Target, methyl-accepting chemotaxis protein 4 from Candidatus Accumulibacter: MYYLRKMALFLISQLLFMGLAFAQTHGTAAEAKALAEKAVAYVKSAGADKAFEEFSNRDPKWVDKDLYVFAVKTDGIVLAHGGNKALVGKSLIDMKDANGKLFIKEMSDLAKAKGNGWVDYLFTNPQTKKTEPKSSFVIAIPGSDGFLGVGIYK

Starting design, an 87-residue minibinder: DYEELIEEIRETIRENPDDAQRLLPLLDKVGDIDDEDARDEIVEIIADAIREARRDGRRDAARQYIIVLKILVPEDAAEEVLREIDR

Modelled complex:
Amino acid sequence: MYYLRKMALFLISQLLFMGLAFAQTHGTAAEAKALAEKAVAYVKSAGADKAFEEFSNRDPKWVDKDLYVFAVKTDGIVLAHGGNKALVGKSLIDMKDANGKLFIKEMSDLAKAKGNGWVDYLFTNPQTKKTEPKSSFVIAIPGSDGFLGVGIYK
Amino acid sequence: DYEELIEEIRETIRENPDDAQRLLPLLDKVGDIDDEDARDEIVEIIADAIREARRDGRRDAARQYIIVLKILVPEDAAEEVLREIDR
């Protein structure tokens, strides 16, 4: 009885480990949208300075799998970036993806016109260092001249 | 060290001369460099990419590398590099 219980617990532990090994390594669109909505609410409740610092420093609340939060002013100045902190304080308004899309300008225009939505573009994946298709859910930050987003790599 | 990163930057530009965005993940690693000669070498590599793109008539690529330069260094340093390129 004792050894059968120990073997069962060991086998259950191995099955749980195998299940974790098969877990998705990429965030889903639903997860990205939910994280973006949570991030906007946090900017309101905790204040921009604290929220943006946490986004850029990859606080565990703001990262999951390959998801991260970025925030940008409507003029293209990066306020926070969980994928690449070197971008903070720099303007990306004129940066084009490999297809020639001004993706930050498109996000800014969408946030101003509709408040939120999805933008498709090409962006370098910080994990693979390759240019990959990306789709970001962007949301205007209420009471500010900026937006934030969370993207998924396809 | 820095020699592997510098070579990766050179190879990225050589293999994808019109896609300056590919350098962005490498610039995050550059921010950790405390060796000014290594940083100056990387700045000169970006400056050479700008010169080559302009010489070849690839104005959009040159503009994109200028954005990379402005991420890499403060605005006044970037303007000094760009003035030297224009000489």
């Amino acid at each position: 009885m004792y050894y059968l219980r120990k073997m069962a617990l060991f086998l259950i532990s191995q099955l749980l480990f195998m299940g974790l090994a098969f877990a998705q390594t990429h965030g889903t669109a639903a997860e990205a949208k939910a994280l973006a909505e949570k991030a906007v609410a946090y900017v309101k409740s905790a204040g921009a300075d604290k929220a943006f610092e946490e986004f850029s420093n990859r606080d565990p609340k703001w990262v999951d799998k390959d998801l991260y939060v970025f925030a940008v002013k409507t003029d293209g100045i990066v306020l926070a970036h969980g994928g690449n902190k070197a971008l903070v304080g720099k303007s990306l308004i004129d940066m084009k993806d490999a297809n020639g899309k001004l993706f930050i300008k498109e996000m800014s225009d969408l946030a101003k016109a509709k408040g939120n939505g999805w933008v498709d573009y090409l962006f370098t994946n910080p994990q693979t260092k390759k240019t990959e298709p990306k789709s970001s859910f962007v949301i205007a930050i209420p009471g500010s001249d900026g937006f934030l987003g969370v993207g998924i790599y396809k | 060290d820095y020699e592997e990163l510098i070579e990766e930057i050179r190879e990225t530009i050589r293999e994808n001369p019109d896609d300056a965005q590919r350098l962005l993940p490498l610039l995050d690693k550059v921010g950790d460099i405390d060796d000014e000669d290594a940083r100056d070498e990387i700045v000169e590599i970006i400056a050479d990419a700008i010169r080559e793109a302009r010489r070849d008539g690839r104005r959009d690529a040159a503009r994109q590398y200028i954005i990379v330069l402005k991420i890499l260094v403060p605005e006044d340093a970037a303007e000094e590099v760009l003035r030297e390129i224009d000489r």

The site on the target combined a hydrophobic patch (Leu87, Met95 and Phe123), exposed backbone around Asp94, Lys96 and Thr124, and several lysines, including Lys90, Lys96 and Lys129. The binder faced it mainly with helices 2 and 4. All structures and binding outcomes described here came from a predictive model and were not measured.

## Mutant 1: L24F and I42V

L24F enlarged a helix 2 leucine that lay against target Leu87, Met95 and Phe123, while I42V shortened a helix 3 residue with no lasting target contact. The mutant ranked lower than the starting design, which remained the parent sequence. Phe24 kept the same partners, but binder Gln21 lost a hydrogen bond to the backbone of target Leu122, and other nearby contacts shifted. The ring may have altered how the helix sat, although neither substitution was tried alone.

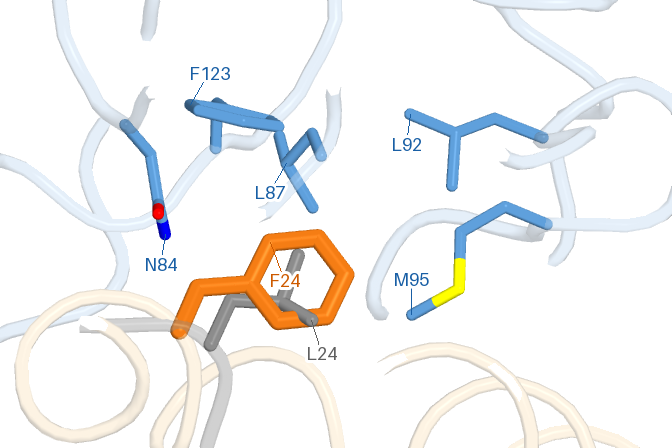
L24F, with the old side chain in gray, the new one in orange, and target Asn84, Leu87, Leu92, Met95 and Phe123 in blue. Dashes in these pictures mark polar contacts in a single prediction; the text goes by what most predictions agree on, which may be fewer bonds.

## Mutant 2: Q64Y

Gln64, in binder helix 4, hydrogen-bonded to the backbone of target Asp94 and Lys96 and rested against Met95 and Lys96. Q64Y was predicted to be severely damaging and was dropped. The binder could no longer be placed reliably on the target. A rigid tyrosine ring probably could neither fit the space nor reproduce the amide's hydrogen bonds.

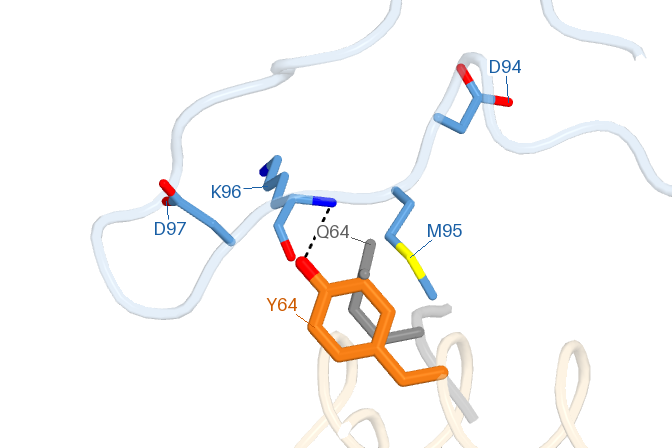
Q64Y beside target Asp94, Met95, Lys96 and Asp97.

## Mutant 3: D28E and V73L

D28E lengthened a helix 2 side chain that touched target Asn84, and V73L changed a loop residue that only grazed target Lys90. The pair came out ahead in the prediction and became the parent sequence. Glu28 still met Asn84 and also hydrogen-bonded to the backbone of target Lys85, while the backbone of Leu73 bonded to Lys90. Either gain might have outweighed the accompanying loss of the bond from binder Gln21 to target Leu122.

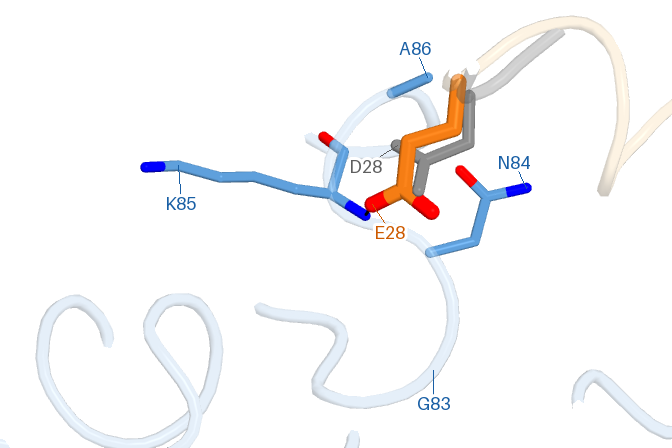
D28E beside target Gly83, Asn84, Lys85 and Ala86.

## Mutant 4: L26Y

L26Y replaced a helix 2 leucine that made no consistent contact with the target. Predicted binding was stronger, and the substitution was carried forward. Tyr26 lay against target Lys129, and binder Lys29 no longer sat near that like charge, though Glu28 largely lost its hold on target Asn84 and Lys85. An aromatic ring makes a good partner for lysine's long side chain, which, with reduced repulsion, may explain the gain.

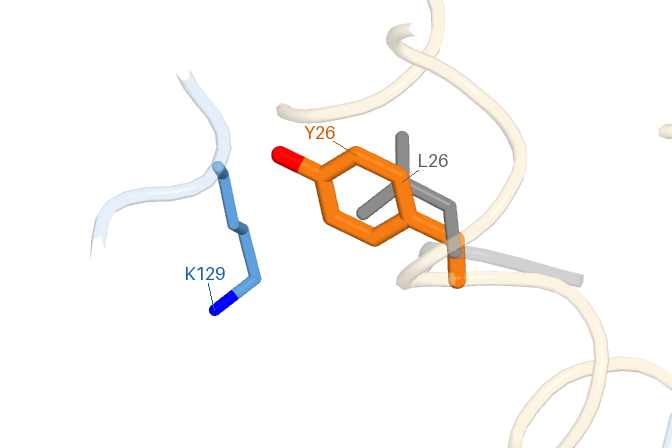
L26Y beside target Lys129.

## Mutant 5: D19S

Asp19, in the binder loop before helix 2, hydrogen-bonded to target Thr131. D19S was predicted to be tolerated but brought no advantage, so the parent sequence stood. The shorter serine only brushed Thr131, suggesting that this hydrogen bond contributed little.

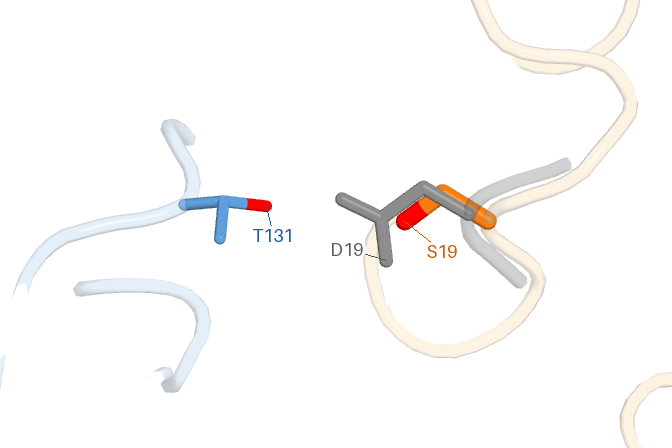
D19S beside target Thr131.

## Mutant 6: D1S and I13V

D1S changed the binder's first residue and I13V trimmed one in helix 1, neither of which steadily touched the target. The mutant ranked about level with the parent sequence and was not kept. Ser1 and Val13 also stayed out of the interface, the likely reason so little changed.

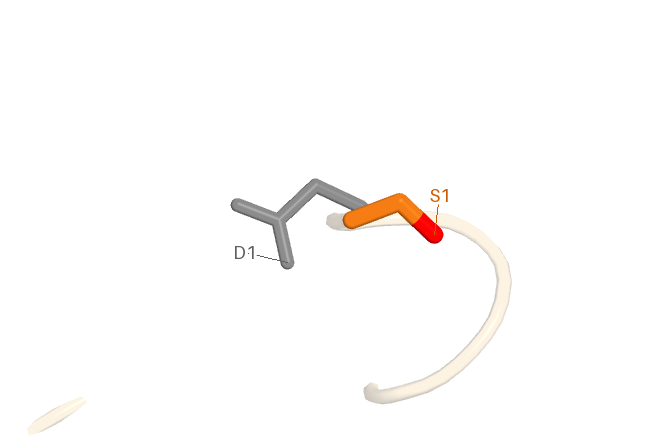
D1S, with no target residue near enough to be drawn.

## Mutant 7: L27P

L27P put proline into helix 2, where Leu27 made only glancing contact with target Ala86. The substitution was expected to hurt and was discarded. Pro27 met Ala86 just as lightly, but binder Tyr26 left target Lys129 and binder Lys29 returned to its vicinity. Proline cannot donate a helical backbone hydrogen bond, so it probably disturbed the helix that positioned these neighbors.

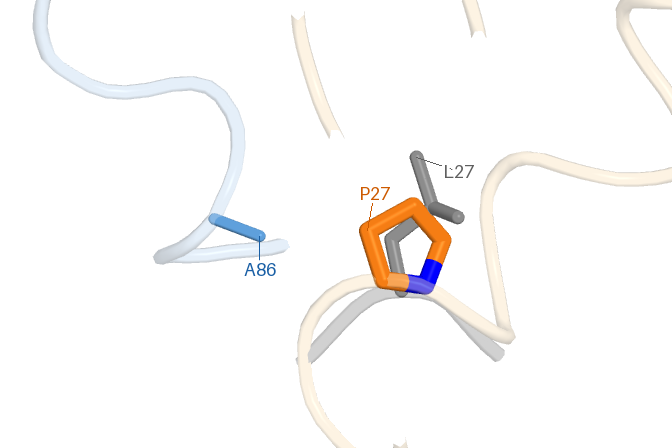
L27P beside target Ala86.

## Mutant 8: P25Y

Pro25, in binder helix 2, nestled against target Thr124 and Lys129. With P25Y the design came out far behind in the prediction, and proline stayed. Tyr25 leaned on target Pro126 instead, and the backbone of binder Gln21 lost its hydrogen bond to Thr124. Despite new bonds elsewhere, the large ring seemed to prevent a close approach to the target strand.

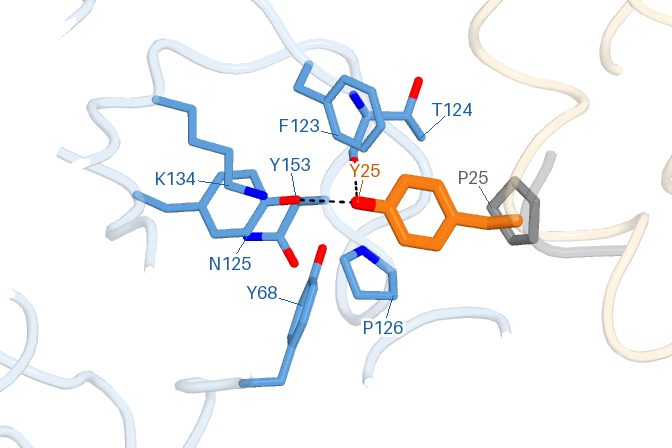
P25Y among target residues including Phe123, Thr124, Asn125 and Pro126.

## Mutant 9: Q21A

Q21A cut back a well-connected helix 2 residue. In this parent sequence, Gln21 lay on target Met95 and Phe123, hydrogen-bonded to the backbone of Leu122 and Thr124, and bonded to Thr124 through its own backbone. Predicted binding was much weaker, and the mutant was rejected. Ala21 only skimmed target Met95, Lys96 and Thr124, and binder Tyr26 came off target Lys129. A methyl group presumably could replace neither the packing nor the polar reach of glutamine.

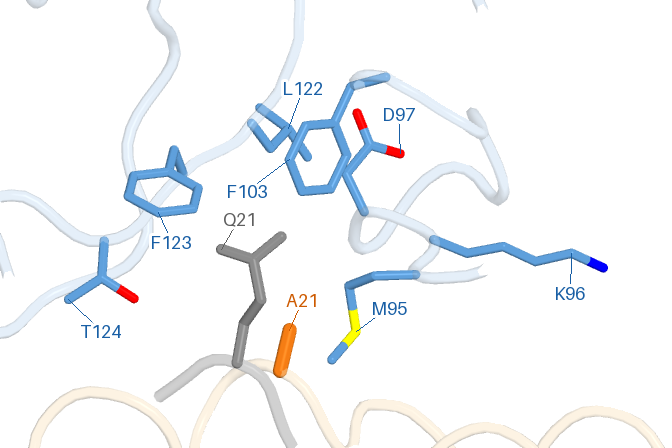
Q21A among target residues including Met95, Lys96, Leu122, Phe123 and Thr124.

## Mutant 10: D19R and D60G

D19R reversed the charge of the residue bonded to target Thr131, and D60G removed a helix 4 salt bridge to target Lys96. The mutant ranked far lower and was set aside. No dependable bound arrangement emerged. Added positive charge near a lysine-rich site, the missing salt bridge and glycine's tendency to loosen helices were all plausible causes that this pair could not separate.

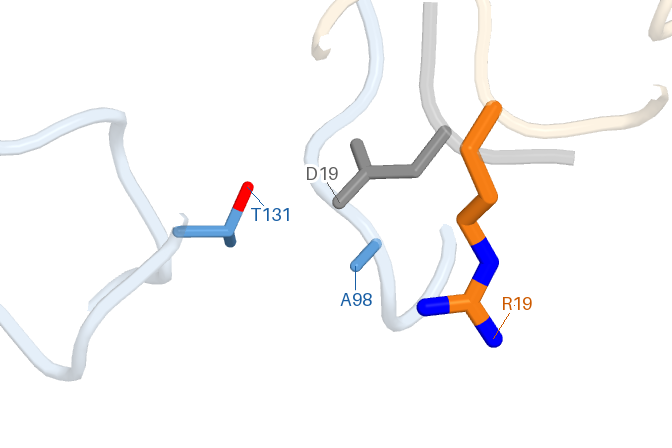
D19R beside target Ala98 and Thr131.

## Mutant 11: Q21T and P25T

Q21T replaced the glutamine bonded to the backbone of target Leu122 and Thr124, and P25T the proline resting on Thr124 and Lys129. Together they were predicted to be highly damaging, and neither was retained. Thr21 kept only target Met95 and Thr25 only Thr124. Binder Tyr26 also lost target Lys129, and the backbone bonds from binder Lys70 and Leu73 to target Lys90 disappeared. Threonine was probably too short at position 21, as alanine had seemed, but P25T may have shared the blame.

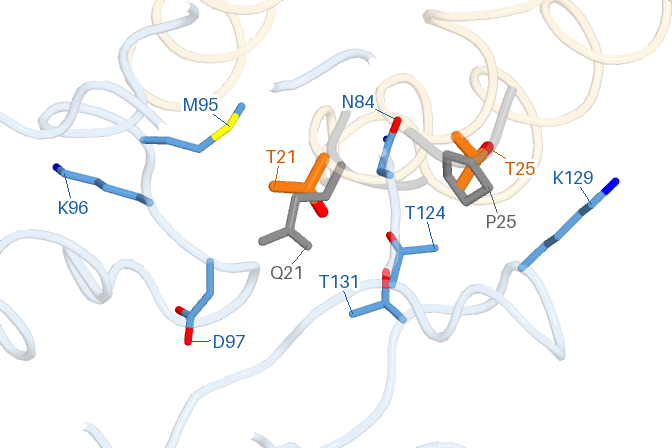
Q21T and P25T among target residues including Met95, Thr124, Lys129 and Thr131.

## Mutant 12: R22N

Arg22, in binder helix 2, lay against target Lys130. R22N left predicted binding essentially unchanged, and the parent sequence kept arginine. Asn22 hydrogen-bonded to target Thr131 in place of binder Asp19, while Gln21's backbone bond to target Thr124 and Tyr26's contact with target Lys129 lapsed. The new bond and the removal of a positive charge may have offset those losses.

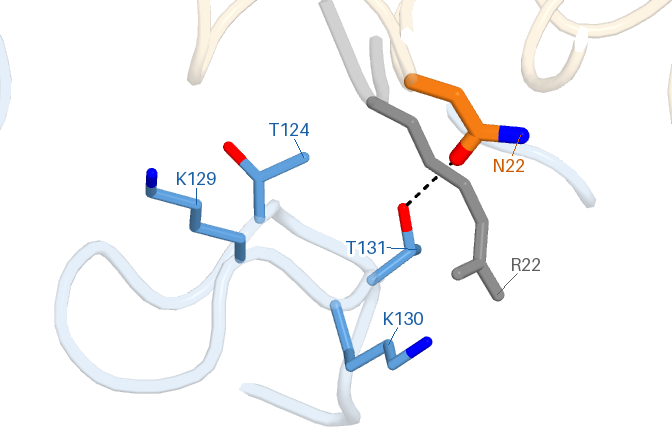
R22N beside target Thr124, Lys129, Lys130 and Thr131.

## Mutant 13: E28V and Q64V

E28V changed a residue by then only loosely touching target Asn84, Lys85 and Ala86, and Q64V removed the amide bonded to the backbone of target Asp94 and Lys96. The mutant fell far behind in the prediction and was dropped. Val28 settled against Lys85 and Ala86, but Val64 scarcely reached target Met95 and Lys96. Given the result of Q64Y, losing glutamine was the likelier cause, though Q64V was not isolated.

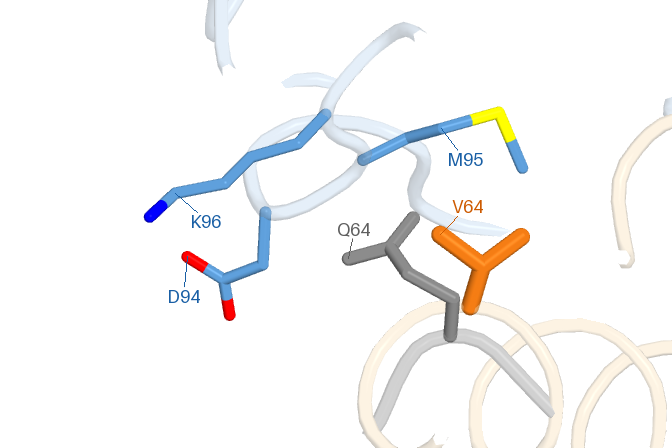
Q64V beside target Asp94, Met95 and Lys96.

## Mutant 14: D19N and D40N

D19N neutralized the aspartate bonded to target Thr131, and D40N a helix 3 aspartate outside the interface. The combination was predicted to be advantageous and became the parent sequence. Asn19 kept the Thr131 bond, Asn40 found no steady partner, and binder Arg22 gained a hydrogen bond to the backbone of target Lys129. That bond may have helped, but the contacts did not reveal which substitution mattered.

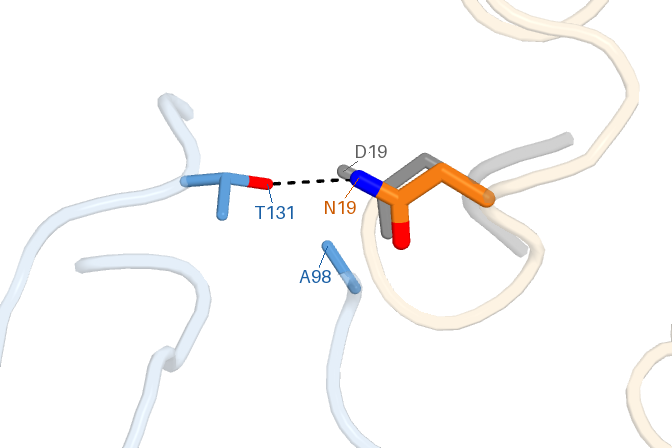
D19N beside target Ala98 and Thr131.

## Mutant 15: I71W

Ile71, in binder helix 4, sat against target Leu87 and Lys90. I71W ranked about the same as the parent sequence and was not adopted. Trp71 extended its contacts to target Leu92 and Met95, and binder Glu8 formed a salt bridge with target Lys129. However, binder Lys70 and Leu73 lost their backbone bonds to Lys90, so gains and losses apparently canceled.

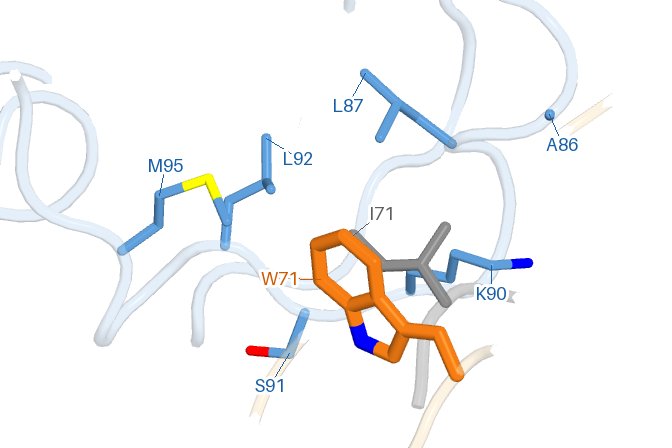
I71W among target residues including Leu87, Lys90, Leu92 and Met95.

## The final design

The best design was mutant 14, which carried D19N, L26Y, D28E, D40N and V73L and ranked far higher than the starting design, with a confidently predicted interface.

Final sequence: DYEELIEEIRETIRENPDNAQRLLPYLEKVGDIDDEDARNEIVEIIADAIREARRDGRRDAARQYIIVLKILLPEDAAEEVLREIDR

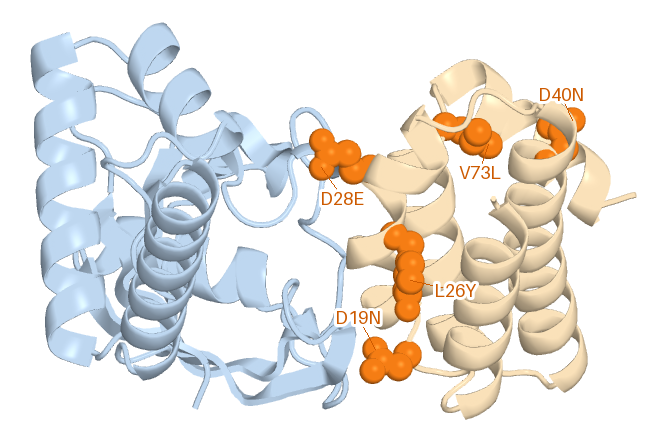
The whole final complex, with the target in pale blue, the binder in pale orange and side chains that differ from the start as orange spheres.

The predictions favored a binder anchored by glutamines at positions 21 and 64, long enough to lie across the target's hydrophobic patch while their amides bonded to its exposed backbone. Around them, binder Leu24, Ile67 and Ile71 covered target Leu87, Met95 and Phe123, and compact Pro25 fitted against target Thr124. Tyrosine was favored at position 26, beside target Lys129. Binder Asp60 paired with target Lys96, and the backbone at positions 70 and 73 held target Lys90. Glu28 with Leu73, and Asn19 with Asn40, were supported only as pairs.

The predictions argued against replacing either glutamine, placing a bulky ring at position 25 or putting proline at position 27, and against arginine at 19 combined with glycine at 60. Larger aromatic side chains on the hydrophobic patch brought no predicted benefit in the mutants that carried them at positions 24 and 71.